# Nanobody replacements against a HicA family toxin

The target is a bacterial type II toxin-antitoxin system HicA family toxin.

Target sequence: MGDEYLLARMMRSKAGWGQADLERLYLSFGFDKREGGKHSVYVHPADPRQLRATVARHTSLPTGYVQTAIRLIRLLKEIQSESDP

Starting nanobody, numbered sequentially: EVQLVESGGGLVKPGGSLRLSCAASGFTKRPVAMAWFRQAPGKEREFVSAIWWNGNINYADSVKGRFTISRDNAKNSLYLQMNSLRAEDTAVYYCAAANNLYTAGLRPSGFAYWGQGTLVTVSS

Structure prediction before any mutation:
């Protein structure tokens, strides 16, 4: 199961997170890391077009990166819910 | 209890073909993904191919264009058609299944169910 504790912490406060934190979050939810020059790219293999994010390699990120991660994980959860009969 | 049983491995010459099968039983709900992994002597288990509940398919770069994954939902079976086989394809091939999207990356740790493996040897 993904890192629900880390997700909950980011939902409560979106500031103060870096690329390493987002990587830990994405990998815990089944995303794979792809190399992308000065950015890291995270892609969920079940839907590479829809479940995809690019993250700058910084120790402290603008909150938009955290907001994007929360949105993609919510979408992943919706997809999981729809795949259960 | 969930069981995955592979078959179809064997000895084949370079350039040859084999078709692997994986019979699945005991699932109360269909897995979100089924996949083939392989492990060569002295190497870590590596991803080969996956098929997702929505029909999306992934291939490792090393097998793309040569291997084809397919699934027969009526028989609960997974297949891997392997063409243009090379010596470096020699490995034990494993069938695996994942039960949720949160852990079902292209890594072995994302798969909860595993078969015992079937040996493929590609040799002159």
């Amino acid at each position: 199961m993904g890192d629900e504790y880390l997700l909950a912490r980011m939902m409560r406060s979106k500031a103060g997170w870096g690329q390493a934190d987002l990587e830990r979050l994405y990998l815990s939810f089944g995303f794979d890391k792809r190399e992308g020059g000065k950015h890291s790219v995270y892609v969920h293999p079940a839907d590479p077009r829809q479940l995809r994010a690019t993250v700058a390699r910084h120790t402290s990120l603008p909150t938009g990166y955290v907001q994007t991660a929360i949105r993609l994980i919510r979408l992943l959860k919706e997809i999981q819910s729809e795949s259960d009969p | 209890e969930v069981q995955l049983v592979e078959s179809g491995g064997g000895l084949v010459k370079p350039g040859g073909s084999l078709r692997l099968s994986c019979a699945a039983s005991g699932f109360t709900k269909r897995p979100v993904a089924m996949a083939w992994f392989r492990q060569a002597p002295g190497k870590e288990r590596e991803f080969v191919s996956a098929i997702w509940w929505n029909g999306n398919i992934n291939y490792a770069d090393s097998v793309k264009g040569r291997f084809t994954i397919s699934r027969d939902n009526a028989k609960n079976s997974l297949y891997l058609q392997m063409n243009s086989l090379r010596a470096e394809d020699t490995a034990v091939y494993y069938c695996a299944a994942a039960n949720n999207l949160y852990t079902a990356g292209l890594r072995p740790s994302g798969f909860a169910y595993w078969g015992q493996g079937t040996l493929v040897t590609v040799s002159s």

All structures and binding outcomes here are computed predictions, not measurements.

## CDR3 and the edge of CDR2

The first candidate combines L101->Q and R107->Y in the binder, and my guess from the prediction is that it weakens binding. L101 originally lies against target H44, L76, I79 and Q80, while R107 only grazes target D32. The variant cannot be placed reliably. A polar glutamine may suit that largely hydrophobic patch poorly, but neither replacement is tested alone.

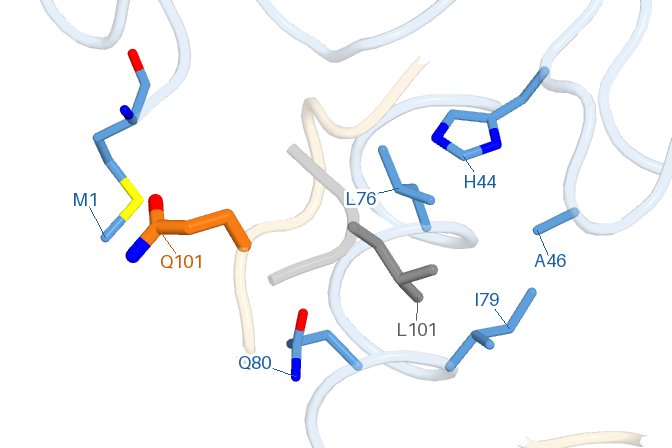
L101->Q laid onto the earlier pose near target H44, L76, I79 and Q80, with the old side chain gray, the new one orange and target residues blue. Only one of the repeated predictions is pictured each time, with dashes for its possible hydrogen bonds; the description keeps to bonds found in a majority of the models.

Flagging T103->N: predicted to be indistinguishable from the template, meaning the best design so far. Threonine skims target M1 and G30, and asparagine skims only G30, so little seems at stake. T103 stays.

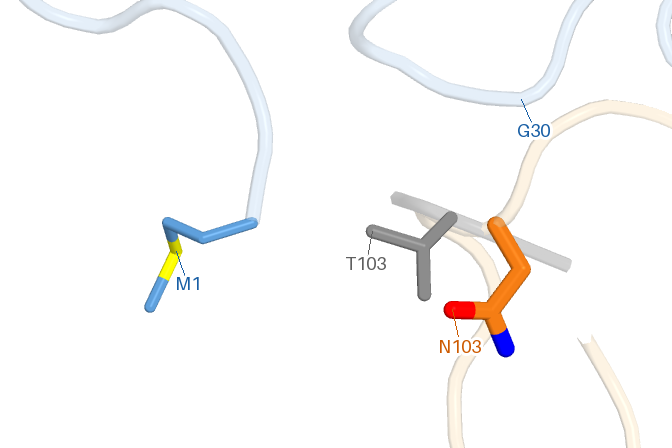
T103->N beside target M1 and G30.

Assessed for binding, the N58->H plus Y102->L candidate is expected to hold about as strongly as the template. In CDR2, H58 loses asparagine's packing on target P45 and its hydrogen bond to that backbone. In CDR3, L102 keeps target L76, K77 and Q80 but gives up M1, F29 and G30, while the backbone of binder A104 gains a hydrogen bond to target H44. The replacements could be neutral or could cancel, and the pair is not kept.

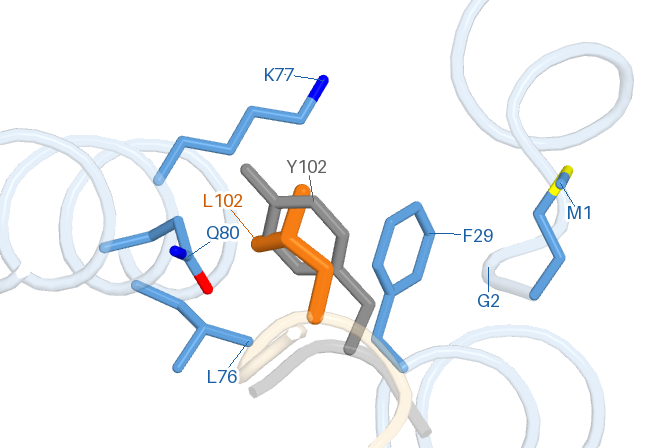
Y102->L among target M1, F29, L76, K77 and Q80.

So, N58->Y versus the template: the variant is predicted to bind more weakly. It has no dependable pose to inspect, but a bulky ring plausibly cannot reproduce asparagine's hydrogen bond to the target P45 backbone.

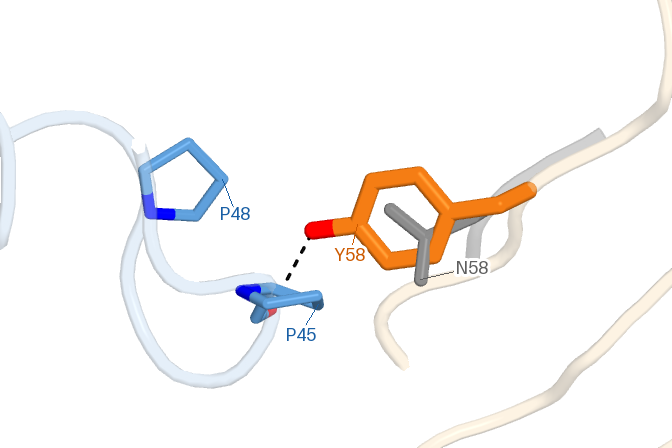
N58->Y near target P45 and P48.

Note on L101->H with Y102->N: predicted binding goes down. Both original side chains rest on the target helix around L76 and Q80, and the variant's placement is uncertain. I suspect that making both more polar costs hydrophobic packing, though the blame cannot be divided. The starting design remains the template.

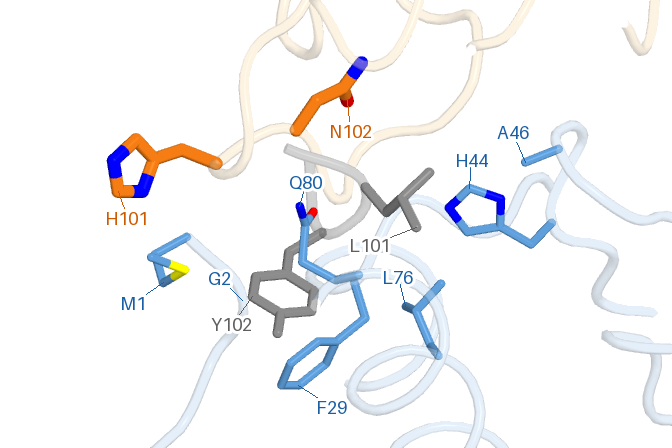
L101->H and Y102->N laid onto the earlier pose, with target F29, H44, L76 and Q80.

For Y102->L alone, the modelled interface binds better, and this becomes the template. Leucine retains target L76, K77 and Q80, shedding tyrosine's contacts with M1 and F29 and the backbone hydrogen bond with G30. Target H44 now bonds to the backbone of binder A104 instead of L101. A compact aliphatic side chain may let the loop sit more comfortably against the helix, despite touching less. In hindsight, N58->H probably offset this gain.

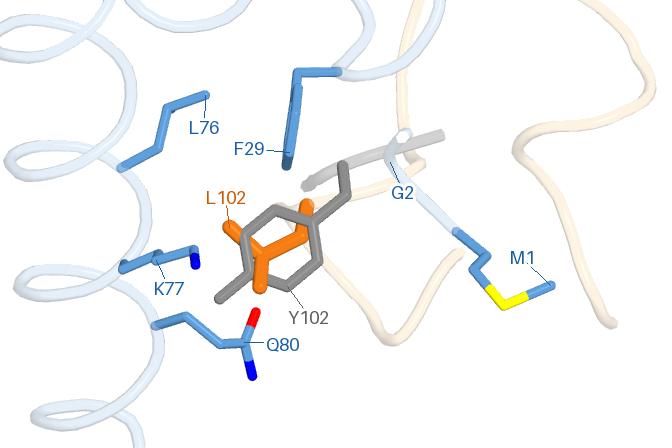
Y102->L with target M1, F29, L76, K77 and Q80.

## The target's H44 loop, helix and tail

I expect from the model that W52->F weakens binding. The CDR2 tryptophan covers target H44, P45 and A46, whereas phenylalanine misses H44. Binder W53 also shifts from target A46 to S83. Binder L101 regains its backbone bond to H44, which apparently does not make up for the smaller ring.

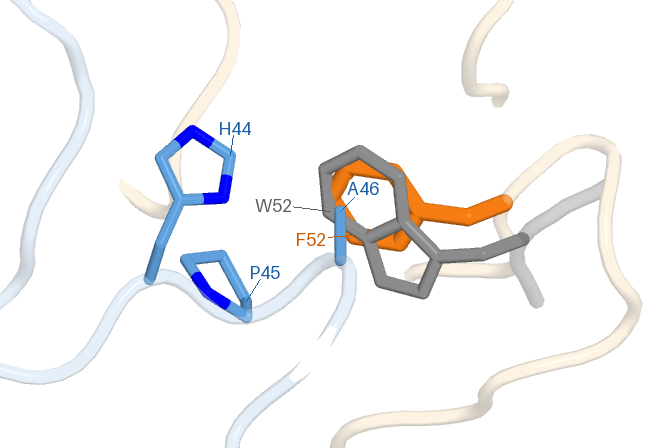
W52->F against target H44, P45 and A46.

Flagging K29->L in CDR1: predicted to be far looser than the template. Lysine leans on P85, the target's last residue, and the leucine variant gives no trustworthy pose. A shorter, branched hydrophobic side chain may be a poor match for this acidic tail, but the lysine's modest contact hardly explains so large a drop.

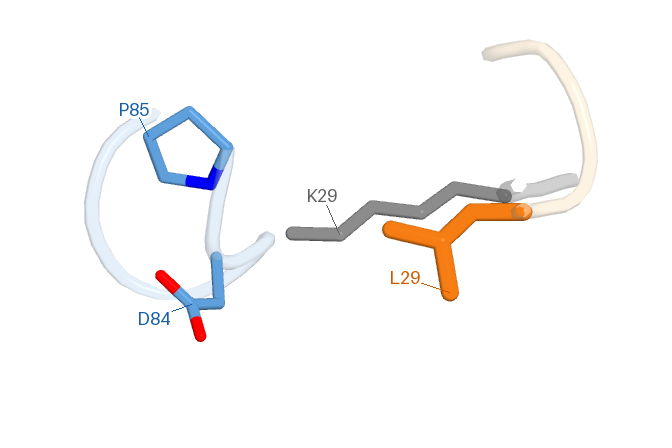
K29->L laid onto the earlier pose beside target D84 and P85.

When L101->T is assessed, it is computed to bind far less strongly than the template. Threonine keeps target I79 and Q80 and adds hydrogen bonds to Q80 and the L76 backbone, while binder L102 picks up target F29. What disappears is leucine's packing on L76. My inference is that hydrophobic coverage matters more here than extra hydrogen bonds, whose partners must first give up water.

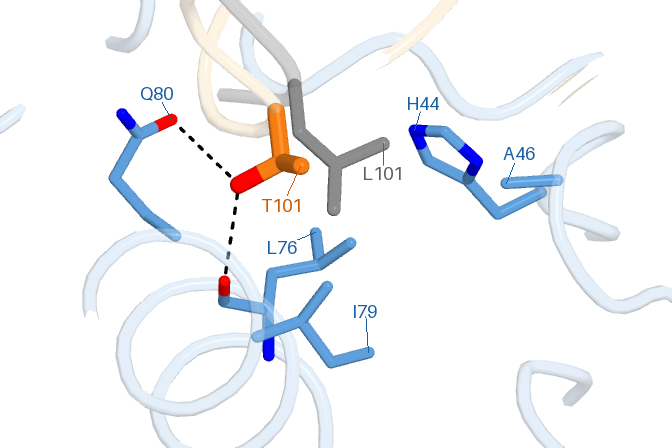
L101->T among target H44, L76, I79 and Q80.

So, V32->L in CDR1 against the template: predicted binding is about the same. Valine only brushes target Q80, and the longer leucine settles on S83. Binder L101 trades packing on target Q80 for a backbone bond to H44, and binder L102 gains target F29. These shifts seem to balance, and V32 stays.

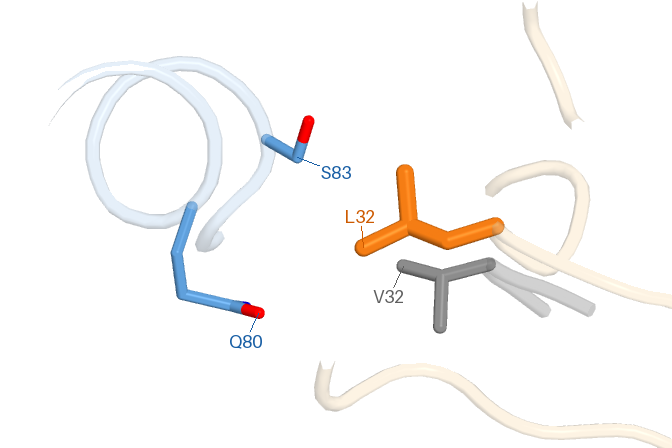
V32->L near target Q80 and S83.

Note on K29->R: expected binding stays roughly put. Arginine preserves a long, positively charged side chain and reaches target D84 as well as P85. The added contact brings no clear benefit, so lysine remains.

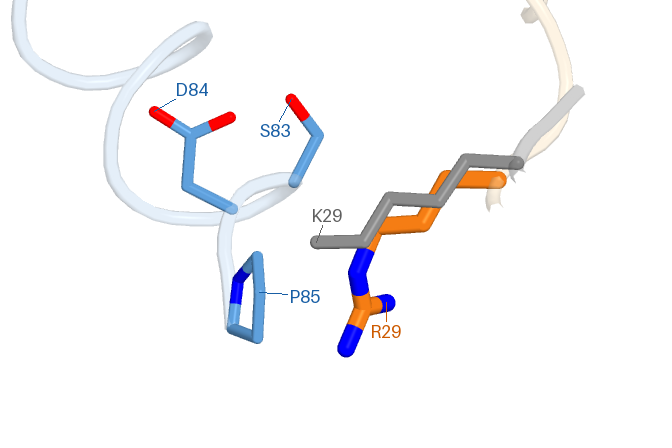
K29->R alongside target S83, D84 and P85.

For N56->D with N58->L, the interface is predicted to bind far worse. The two CDR2 asparagines pack against target A46 and P45, respectively, and hydrogen-bond to their backbones. No reliable pose emerges for the variant. Neither aspartate nor leucine normally offers a side-chain donor to a backbone carbonyl, and aspartate adds negative charge near target D47, so either could be responsible.

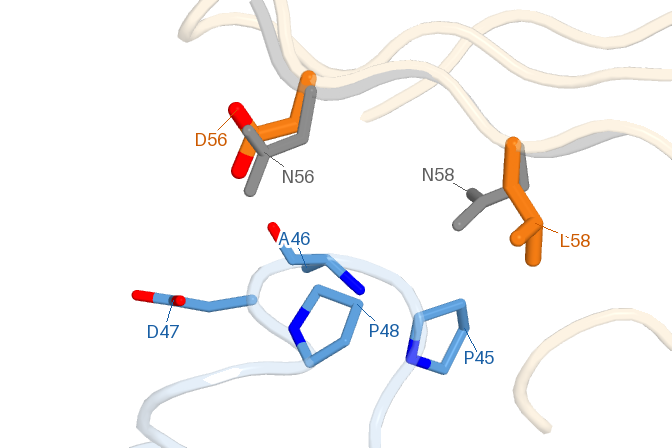
N56->D and N58->L laid onto the earlier pose by target P45, A46, D47 and P48.

## The CDR3 flanks and neighbouring loops

Assessed next, N100->S is predicted to bind about as strongly as the template. Both side chains merely skirt target Q80. Binder W53 loses target A46 and binder R107 loses a salt bridge to target D32, while binder L101 recovers its backbone bond to target H44. The net effect looks negligible, and N100 stays.

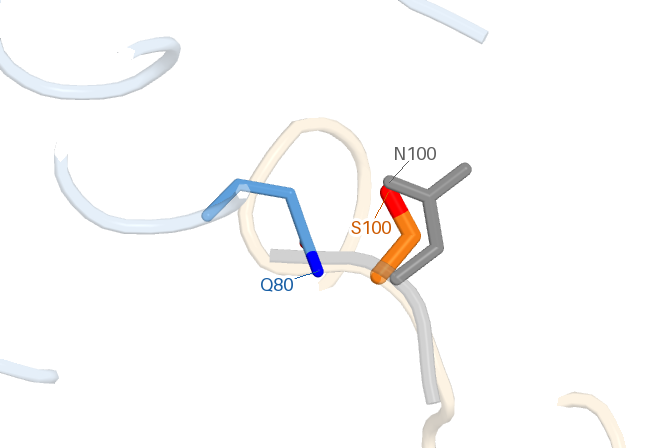
N100->S next to target Q80.

So, N99->T plus G105->R versus the template: the variant is predicted to bind tighter, and both replacements carry forward. Where N99 scarcely meets target Q80, T99 bonds to it through its backbone. Position 105 stays peripheral, grazing target L27 and G30 instead of G30 and P45. Meanwhile binder A104 loses its bond to target H44, and binder R107 its links to target L27 and D32. Branched threonine might steady the loop, or arginine might complement the target's net negative charge; this candidate cannot separate them.

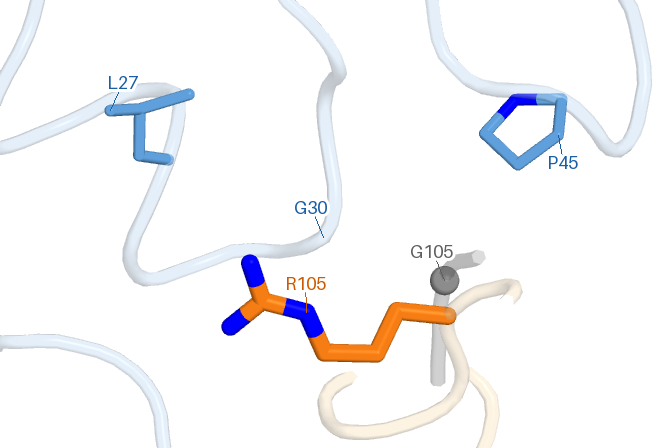
G105->R near target L27, G30 and P45.

Note on A104->R: computed binding goes sharply down. Alanine makes only glancing contact with target G30 and H44, and the arginine variant has no convincing placement. There may be no room for a large charged group, since a light contact need not mean open space.

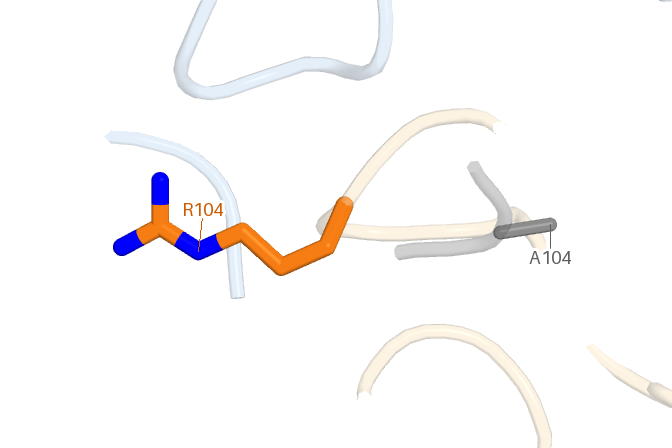
A104->R laid onto the earlier pose, with no target residue close enough to draw.

For K29->M, the modelled interface binds much the same, and lysine is retained. Packing on target P85 gives way to faint contact with S83, D84 and P85. Binder N56 moves its hydrogen bond from the target A46 backbone to P45 and packs against A46. Since methionine is neutral, length and flexibility may explain this position better than charge, although leucine was tried on an earlier template.

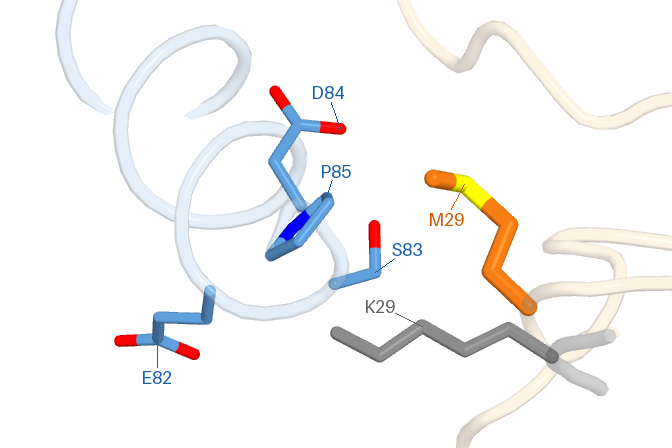
K29->M beside target E82, S83, D84 and P85.

My reading of W52->F with R105->S is that the pair greatly weakens predicted binding. F52 loses target H44 and tryptophan's hydrogen bond to the P45 backbone, consistent with its ring having no donor. S105 sits more closely on target G30. Binder N56 gains target A46, and binder R107 bonds to the target L27 and F31 backbones, but binder W53 and T99 lose their holds on target A46 and Q80. W52->F was already unfavorable alone and probably contributes; serine's share is unknown.

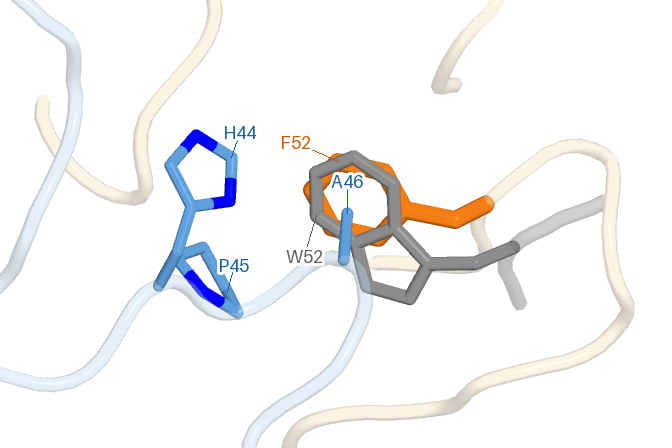
W52->F facing target H44, P45 and A46.

## The whole interface

The best design carries N99->T, Y102->L and G105->R. It is predicted to bind far better than the start, with moderate confidence in the modelled interface.

Final sequence: EVQLVESGGGLVKPGGSLRLSCAASGFTKRPVAMAWFRQAPGKEREFVSAIWWNGNINYADSVKGRFTISRDNAKNSLYLQMNSLRAEDTAVYYCAAATNLLTARLRPSGFAYWGQGTLVTVSS

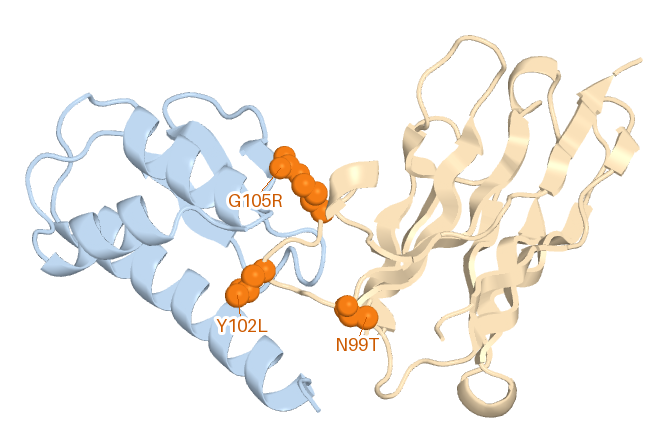
The final complex, with the target pale blue, the binder pale orange and side chains that differ from the start as orange spheres.

Against the target helix from L76 to Q80, the predictions favor aliphatic packing from binder L101 and L102. Against the target loop from H44 to A46, they favor binder W52's broad ring, supported by W53 and by asparagines at 54, 56 and 58 that hydrogen-bond to the target backbone. W53 and N54 were never varied, so their roles rest on contacts alone.

Around that core, the predictions favor binder T99 and R105 as a pair, a small residue at 104, and a long, flexible side chain at 29. Positions 32, 100 and 103 tolerate the modest replacements tried. The changes to avoid are polar residues at 101, a smaller ring at 52, aromatic residues at 58, replacing N56 and N58 together with side chains lacking donors, leucine at 29 and arginine at 104.